# Fitting a nanobody to NADH dehydrogenase [ubiquinone] 1 alpha subcomplex subunit 2

The surface this nanobody covers is a helix and a neighboring strand, where hydrophobic side chains lie beside a glutamate. It belongs to an ecdysozoan NADH dehydrogenase [ubiquinone] 1 alpha subcomplex subunit 2. All structures and binding effects here are inferred by computation, not observed in experiments.

Target sequence: MATVKFGKHLKELRILLCQTSKSSQGVRDFIEQQYVPLKKNNPRFPVLIRECSSIEPKLYARYEYGVERCMPLSNLKSEEILGRVQELASQK

Starting nanobody: ELQLVESGGGLVQAGGSLTVSCAASGRTFSTYFMAWSRQAPGKERELVAGIWPLGINMYADTVKGRFTISRDNAKNTLYLQMNSLKPEDTAMYYCAAEDVSSPDGFESKTYWGQGTQVTVSG

A model of the two together, with the target as the first chain:
Amino acid sequence: MATVKFGKHLKELRILLCQTSKSSQGVRDFIEQQYVPLKKNNPRFPVLIRECSSIEPKLYARYEYGVERCMPLSNLKSEEILGRVQELASQK
Amino acid sequence: ELQLVESGGGLVQAGGSLTVSCAASGRTFSTYFMAWSRQAPGKERELVAGIWPLGINMYADTVKGRFTISRDNAKNTLYLQMNSLKPEDTAMYYCAAEDVSSPDGFESKTYWGQGTQVTVSG
């Protein structure tokens, strides 16, 4: 699996998901497969998991100077979600 | 202040099963991310399994399919069922709690228990 290292410009990731919905299944799979490697490779970096009933899943990235980006995660597979995280981690 | 006490560790033969428990006191843990970490001699502590307040869970690859994390919020107790144990599972097992209602990262507080020893022989 690809190793993800976050640079100093990205300050936080937040992942919102529903505990049970089909549209969040890929996000649940992603957490199962990637949370441990992400924390291992970035031990002091905040990866916040927010469970919310009846929501469509989203990935928020917070950068320096209050800049924030949001990507929808509905019906994406775990591998596609990893790609979104890598995309956000590469931004300046 | 949240206090965590692990129990249930012991000596078990390879291939056997064991359940470790973590009792929380001082406040309810219902809003906490709860986790088991382990540390073998000479090794760094590693996250083994985690469970979020509404039941989303995760496992390290080395234990998937063999370990099951669960929580009983009414009893303020966290569990780890360990099946098909291997000698490499030998470690001190620690319960951890992090309050997910506050910002995570640099300033979040993690509570730790004292650990319970699991030794797998054979």

Numbering runs sequentially along each chain. Every edit is on the nanobody, and each mutant is compared with the parent sequence, the best design so far.

## Alanine in place of Gly55, tyrosine in place of Asp104

The backbone of Gly55 in CDR2 hydrogen-bonds to target Glu51, while Asp104 in CDR3 grazes target Leu48. Computed binding goes down, so the parent sequence stays. The mutant cannot be placed reliably on the target, leaving the cause open.

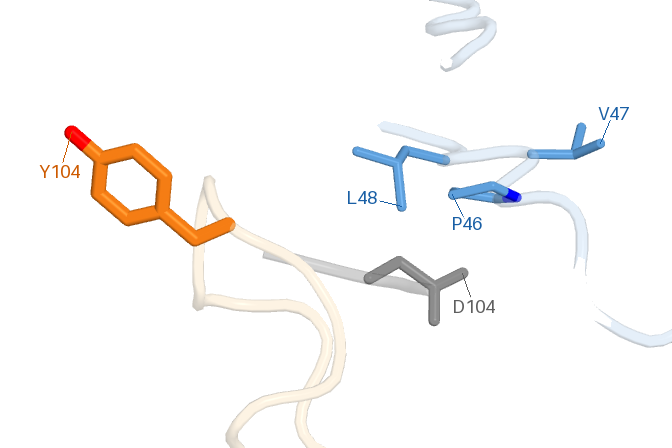
Tyrosine (orange) in place of Asp104 (gray), overlaid on the earlier pose, with target Pro46, Val47 and Leu48 in blue. The close-ups each come from a single predicted structure, whose polar contacts are dashed; only those that persist from model to model count as bonds in the text.

## Lysine in place of Leu54

Leu54 in CDR2 rests against target Gln19 and Glu51, its backbone hydrogen-bonding to the latter. Computed binding goes up, and lysine is kept. The contacts are the same, so the gain may come from a positive charge near the glutamate.

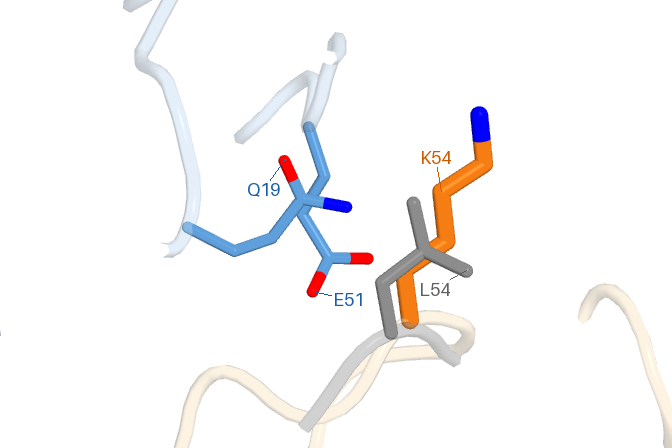
Lysine in place of Leu54, beside target Gln19 and Glu51.

## Serine in place of Gly105

Gly105 in CDR3 only brushes target Glu12, Pro46 and Leu48. Computed binding holds about level, and glycine stays. Serine finds no lasting partner, and nanobody Phe33 leaves target Tyr35 at no apparent cost.

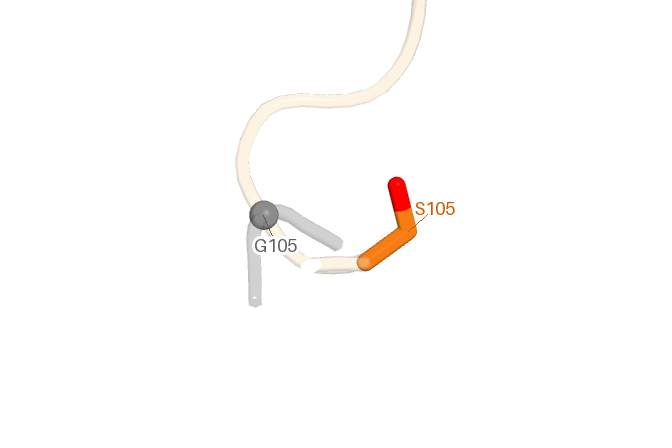
Serine in place of Gly105, with no target residue close enough to draw.

## Leucine in place of Trp52

Trp52 in CDR2 lies against target Ile31, Tyr35, Ile49 and Glu51. With leucine, computed binding goes up, and the edit carries forward.

Leucine keeps all those partners except Tyr35, and the nanobody shifts. Its Leu47 reaches target Lys39 and its Met58 reaches target Tyr35, while Gly55 loses its hydrogen bond and Ile56 leaves target Leu17 and Gln19. The smaller side chain may let the nanobody settle better along the helix.

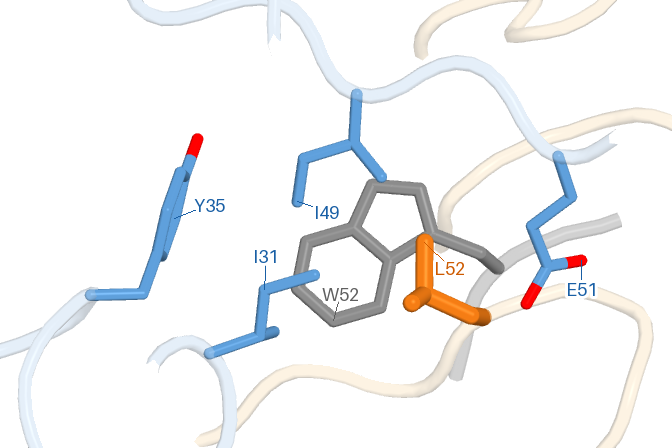
Leucine in place of Trp52, among target Ile31, Tyr35, Ile49 and Glu51.

## Glutamate in place of Lys54, arginine in place of Asp99

Lys54 touches target Gln19 and Glu51, and Asp99 in CDR3 just reaches target Arg50. Computed binding goes down, and both edits are dropped. Glu54 keeps those contacts but brings a negative charge close to target Glu51, while Arg99 has no stable partner. Repulsion is plausible, though either edit could be responsible.

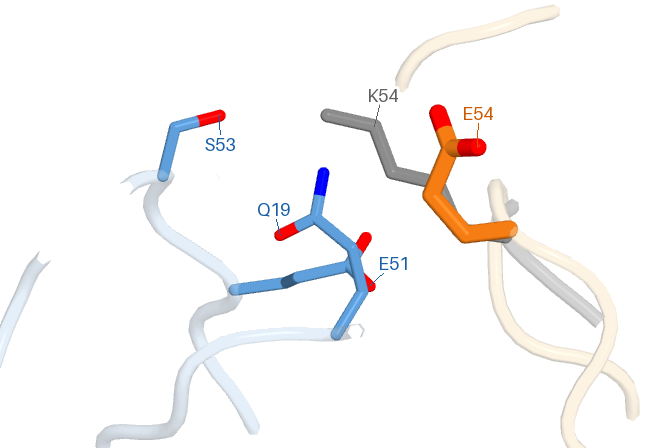
Glutamate in place of Lys54, near target Gln19, Glu51 and Ser53.

## Glutamate in place of Val100

Val100 in CDR3 leans on target Ile49. Computed binding is essentially unchanged, so valine remains. Glutamate touches the same residue, perhaps through the nonpolar part of its side chain.

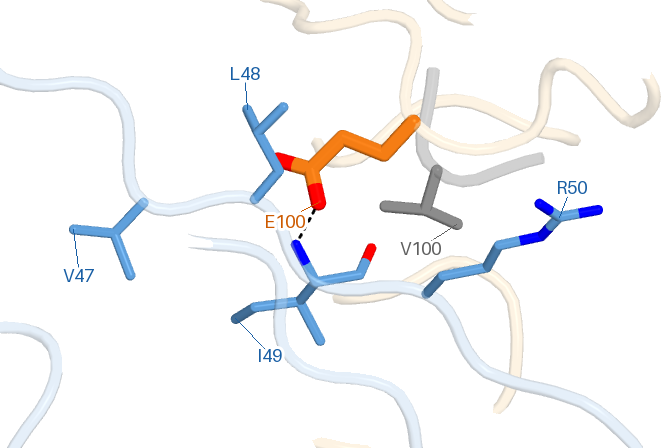
Glutamate in place of Val100, along target Val47 to Arg50.

## Valine in place of Tyr59

Tyr59 in CDR2 makes glancing contact with target Val36. Computed binding hardly moves, and tyrosine stays. Valine's contact is equally faint, suggesting a peripheral position.

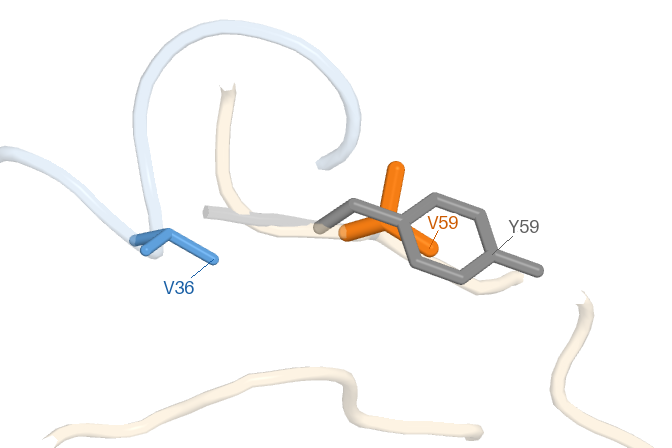
Valine in place of Tyr59, near target Val36.

## Tryptophan in place of Phe106

Phe106 in CDR3 has no consistent contact with the target. Computed binding goes up, and this mutant becomes the parent sequence.

Tryptophan spreads across target strand residues Glu12, Leu13, Arg14, Tyr60, Ala61, Arg62 and Glu68, hydrogen-bonding to Glu68. Nanobody Asp99 also gains a backbone hydrogen bond to target Arg50. The larger ring probably suits this patch because it offers both a broad face and an NH donor, which phenylalanine lacks.

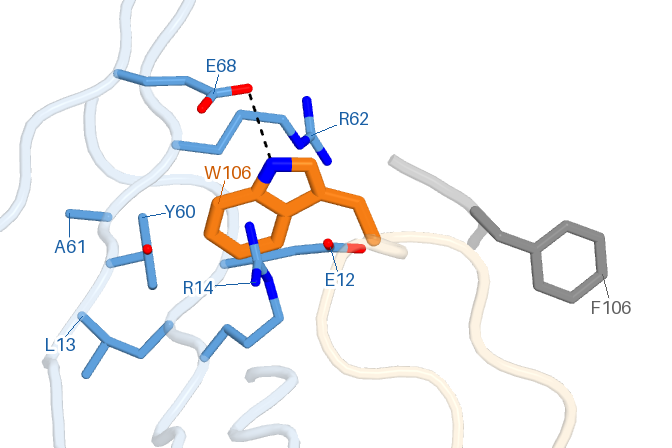
Tryptophan in place of Phe106, with target Glu12, Arg14, Tyr60, Arg62 and Glu68.

## Tyrosine in place of Val100, valine in place of Ser108

Val100 now touches target Ile49 and Glu51, pairing backbone to backbone with Glu51. Ser108 in CDR3 meets target Leu48. Computed binding goes down sharply, and neither edit is kept.

Tyr100 touches target Ile49 and hydrogen-bonds to its backbone, but the Glu51 pairing disappears. Val108 still meets target Leu48. Although nanobody Lys54 regains target Glu51, the backbone bonds from Asp99 to target Arg50 and from Pro103 to target Arg14 are lost. The pair may unseat CDR3.

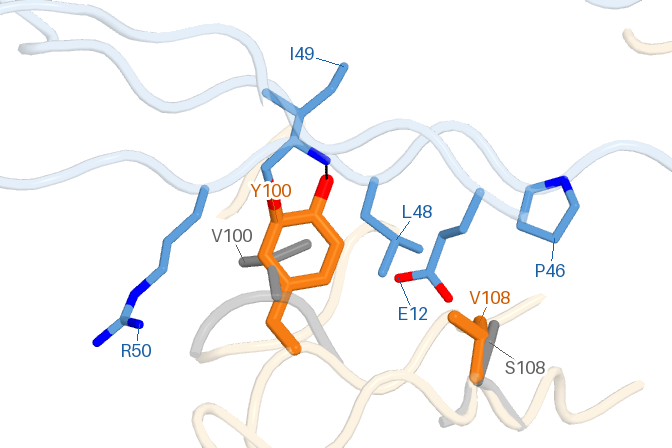
Tyrosine in place of Val100 and valine in place of Ser108, near target Leu48, Ile49 and Arg50.

## Glutamate in place of Met58

Met58 in CDR2 nestles among target helix residues Ile31, Glu32, Tyr35 and Val36. Computed binding goes down steeply, so methionine stays. No dependable bound arrangement emerges, but burying a charge in this largely hydrophobic patch, beside another glutamate, is probably costly.

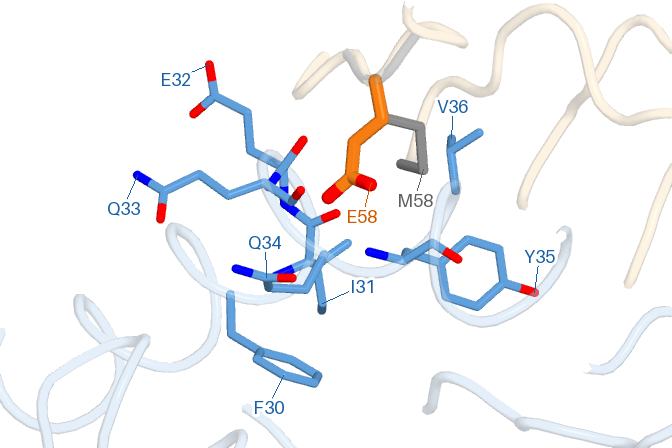
Glutamate in place of Met58, overlaid on the earlier pose beside target Phe30 to Val36.

## Serine in place of Lys54, phenylalanine in place of Met58

Lys54 now touches only target Gln19, and Met58 covers the helix patch. Computed binding goes down, and the parent sequence stands. Ser54 keeps its neighbor and hydrogen-bonds to target Glu51, Phe58 retains methionine's partners, and Asp99 loses its bond to target Arg50. A rigid ring may fit less well than methionine, but this mutant does not isolate that effect.

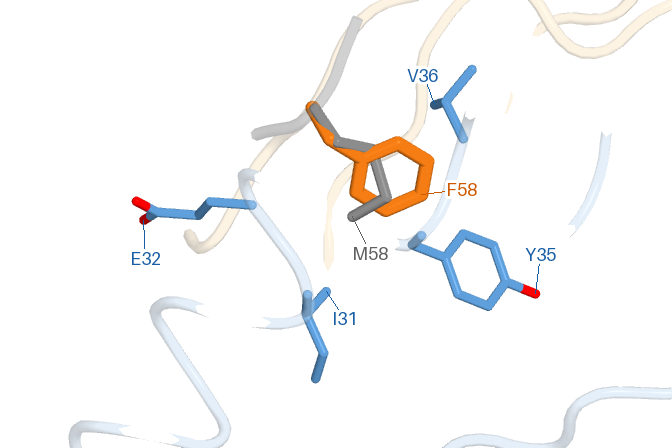
Phenylalanine in place of Met58, against target Ile31, Glu32, Tyr35 and Val36.

## Tyrosine in place of Ile56

Ile56 in CDR2 sits against target Arg28 and Glu32. With tyrosine, computed binding goes down, and the edit is discarded. The ring keeps only Arg28, and nanobody Leu52 loses target Ile31, which suggests too much bulk beside the helix.

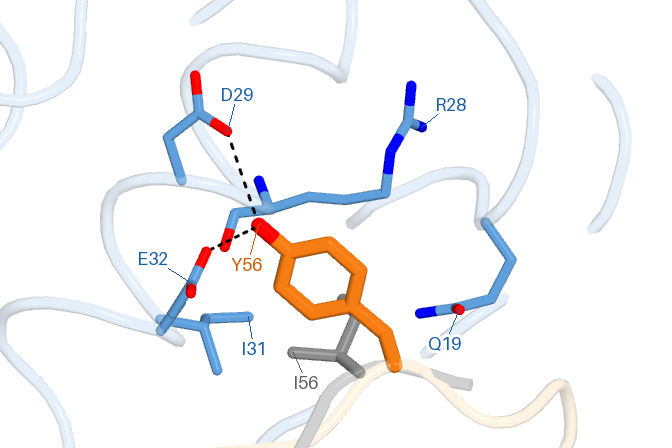
Tyrosine in place of Ile56, near target Arg28, Ile31 and Glu32.

## Serine in place of Gly105, tyrosine in place of Ser108

Gly105 now hydrogen-bonds through its backbone to target Arg50, and Ser108 touches target Leu48. Computed binding goes up, and both edits carry forward. Ser105 preserves the bond, while Tyr108 covers target Pro46 as well as Leu48. The added nonpolar contact may contribute, but the gain belongs to the pair.

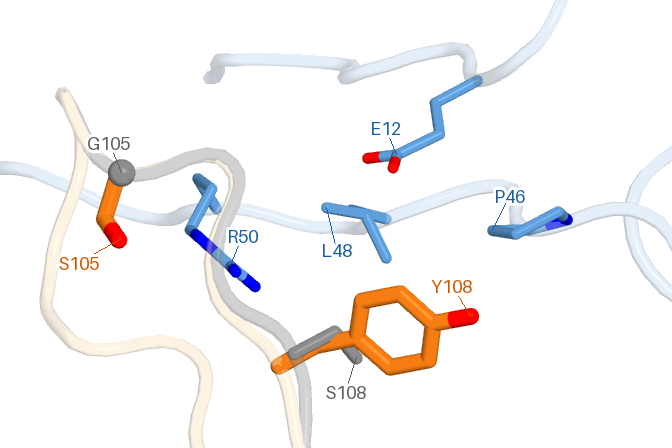
Serine in place of Gly105 and tyrosine in place of Ser108, with target Glu12, Pro46, Leu48 and Arg50.

## Serine in place of Tyr108

This reversal removes the ring lying on target Pro46 and Leu48. Computed binding stays about the same, and the parent sequence keeps tyrosine. Serine touches only Leu48, so the Pro46 contact seems dispensable. Since Ser105 alone is also neutral in an earlier background, neither edit clearly explains their joint gain.

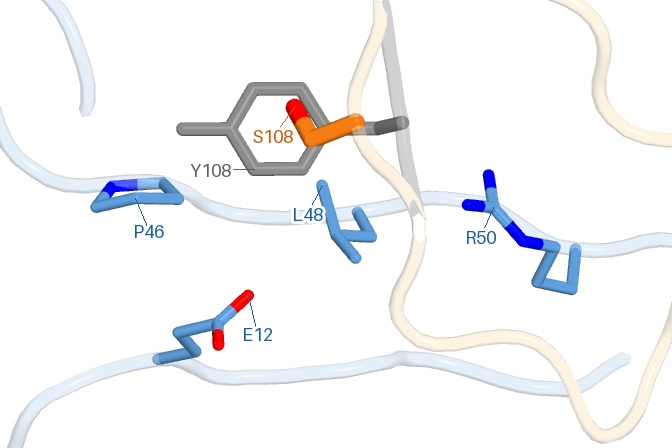
Serine in place of Tyr108, near target Pro46 and Leu48.

## Serine in place of Lys54, leucine in place of Ile56

Lys54 contacts target Gln19, and Ile56 contacts target Arg28 and Glu32. Computed binding goes up, and both edits join the parent sequence.

Ser54 keeps its neighbor and hydrogen-bonds to target Glu51 through both backbone and side chain. Leu56 lies on target Arg28 and Ile31. Nanobody Leu52 trades target Ile31 for Glu51, and Met58 loses target Ile31 and Tyr35. The new bonds, leucine's different branching, or both may account for the gain.

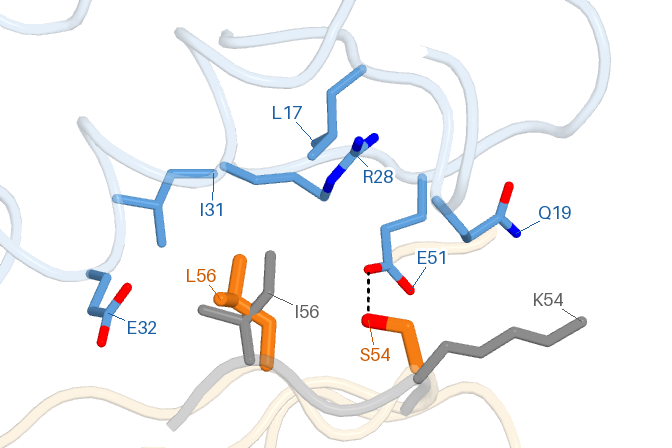
Serine in place of Lys54 and leucine in place of Ile56, with target Gln19, Arg28, Ile31 and Glu51.

## Lysine in place of Pro53, tryptophan in place of Val100

Pro53 in CDR2 skims target Glu51, while Val100 touches target Ile49 and pairs with the Glu51 backbone. Computed binding goes down, and the pair is dropped.

Lys53 remains marginal. Trp100 reaches target Arg14, Leu16, Leu48, Ile49 and Arg50, and CDR2 regains some helix contacts. However, the backbone pairing vanishes, nanobody Asp99 and Pro103 lose their hydrogen bonds, and Pro103 leaves target Cys52. Wider contact apparently cannot make up for these losses, though removing proline may also matter.

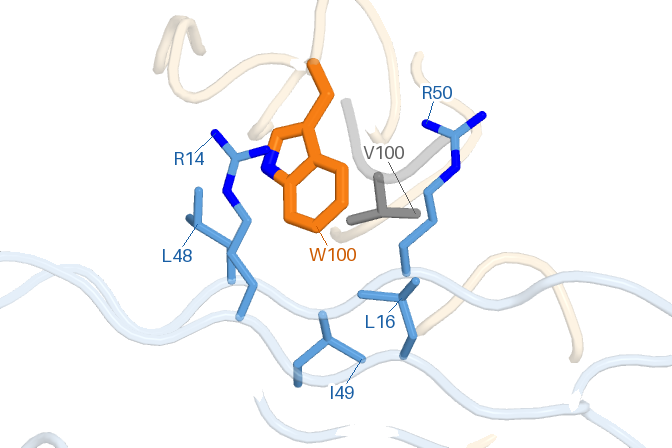
Tryptophan in place of Val100, among target Arg14, Leu16, Leu48, Ile49 and Arg50.

## Arginine in place of Ser105

The backbone of Ser105 hydrogen-bonds to target Arg50. In this mutant computed binding goes down, so serine remains. Arginine loses that bond and only grazes target Glu12, perhaps because a long, positive side chain is awkward near another arginine.

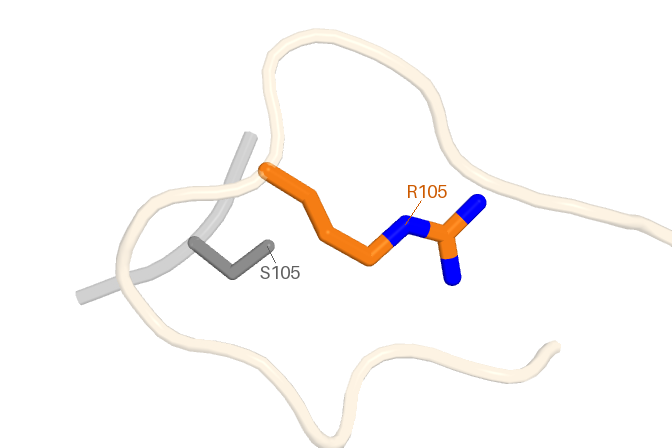
Arginine in place of Ser105, with no target residue close enough to draw.

## What this target wants from a binder

The best design carries Leu52, Ser54, Leu56, Ser105, Trp106 and Tyr108, and its computed binding is far above that of the start.

Final nanobody: ELQLVESGGGLVQAGGSLTVSCAASGRTFSTYFMAWSRQAPGKERELVAGILPSGLNMYADTVKGRFTISRDNAKNTLYLQMNSLKPEDTAMYYCAAEDVSSPDSWEYKTYWGQGTQVTVSG

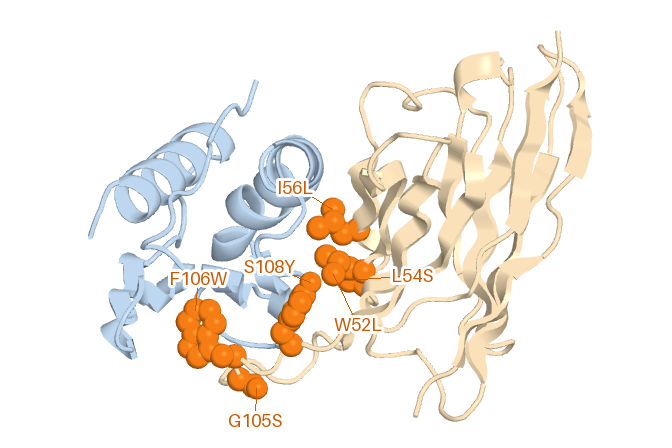
The final complex, with the target pale blue, the nanobody pale orange and side chains that differ from the start as orange spheres.

Around the target helix, the predictions favor medium-sized hydrophobic side chains: leucine at nanobody positions 52 and 56 and methionine at 58, supported by the unedited Phe33 and Leu47. Beside target Glu51, they favor a hydrogen-bond donor at position 54, either lysine or, together with Leu56, serine.

On the strands, they favor tryptophan at 106 and a CDR3 whose backbone can hydrogen-bond to target Arg14, Arg50 and Glu51. Valine at 100 and glycine or serine at 105 fit that arrangement, while nanobody positions 59 and 108 appear more tolerant.

The predictions argue against glutamate at 58, tryptophan at 52, tyrosine at 56 and arginine at 105. Glutamate at 54 and aromatic rings at 58 or 100 also look unfavorable, although that evidence comes only from paired edits.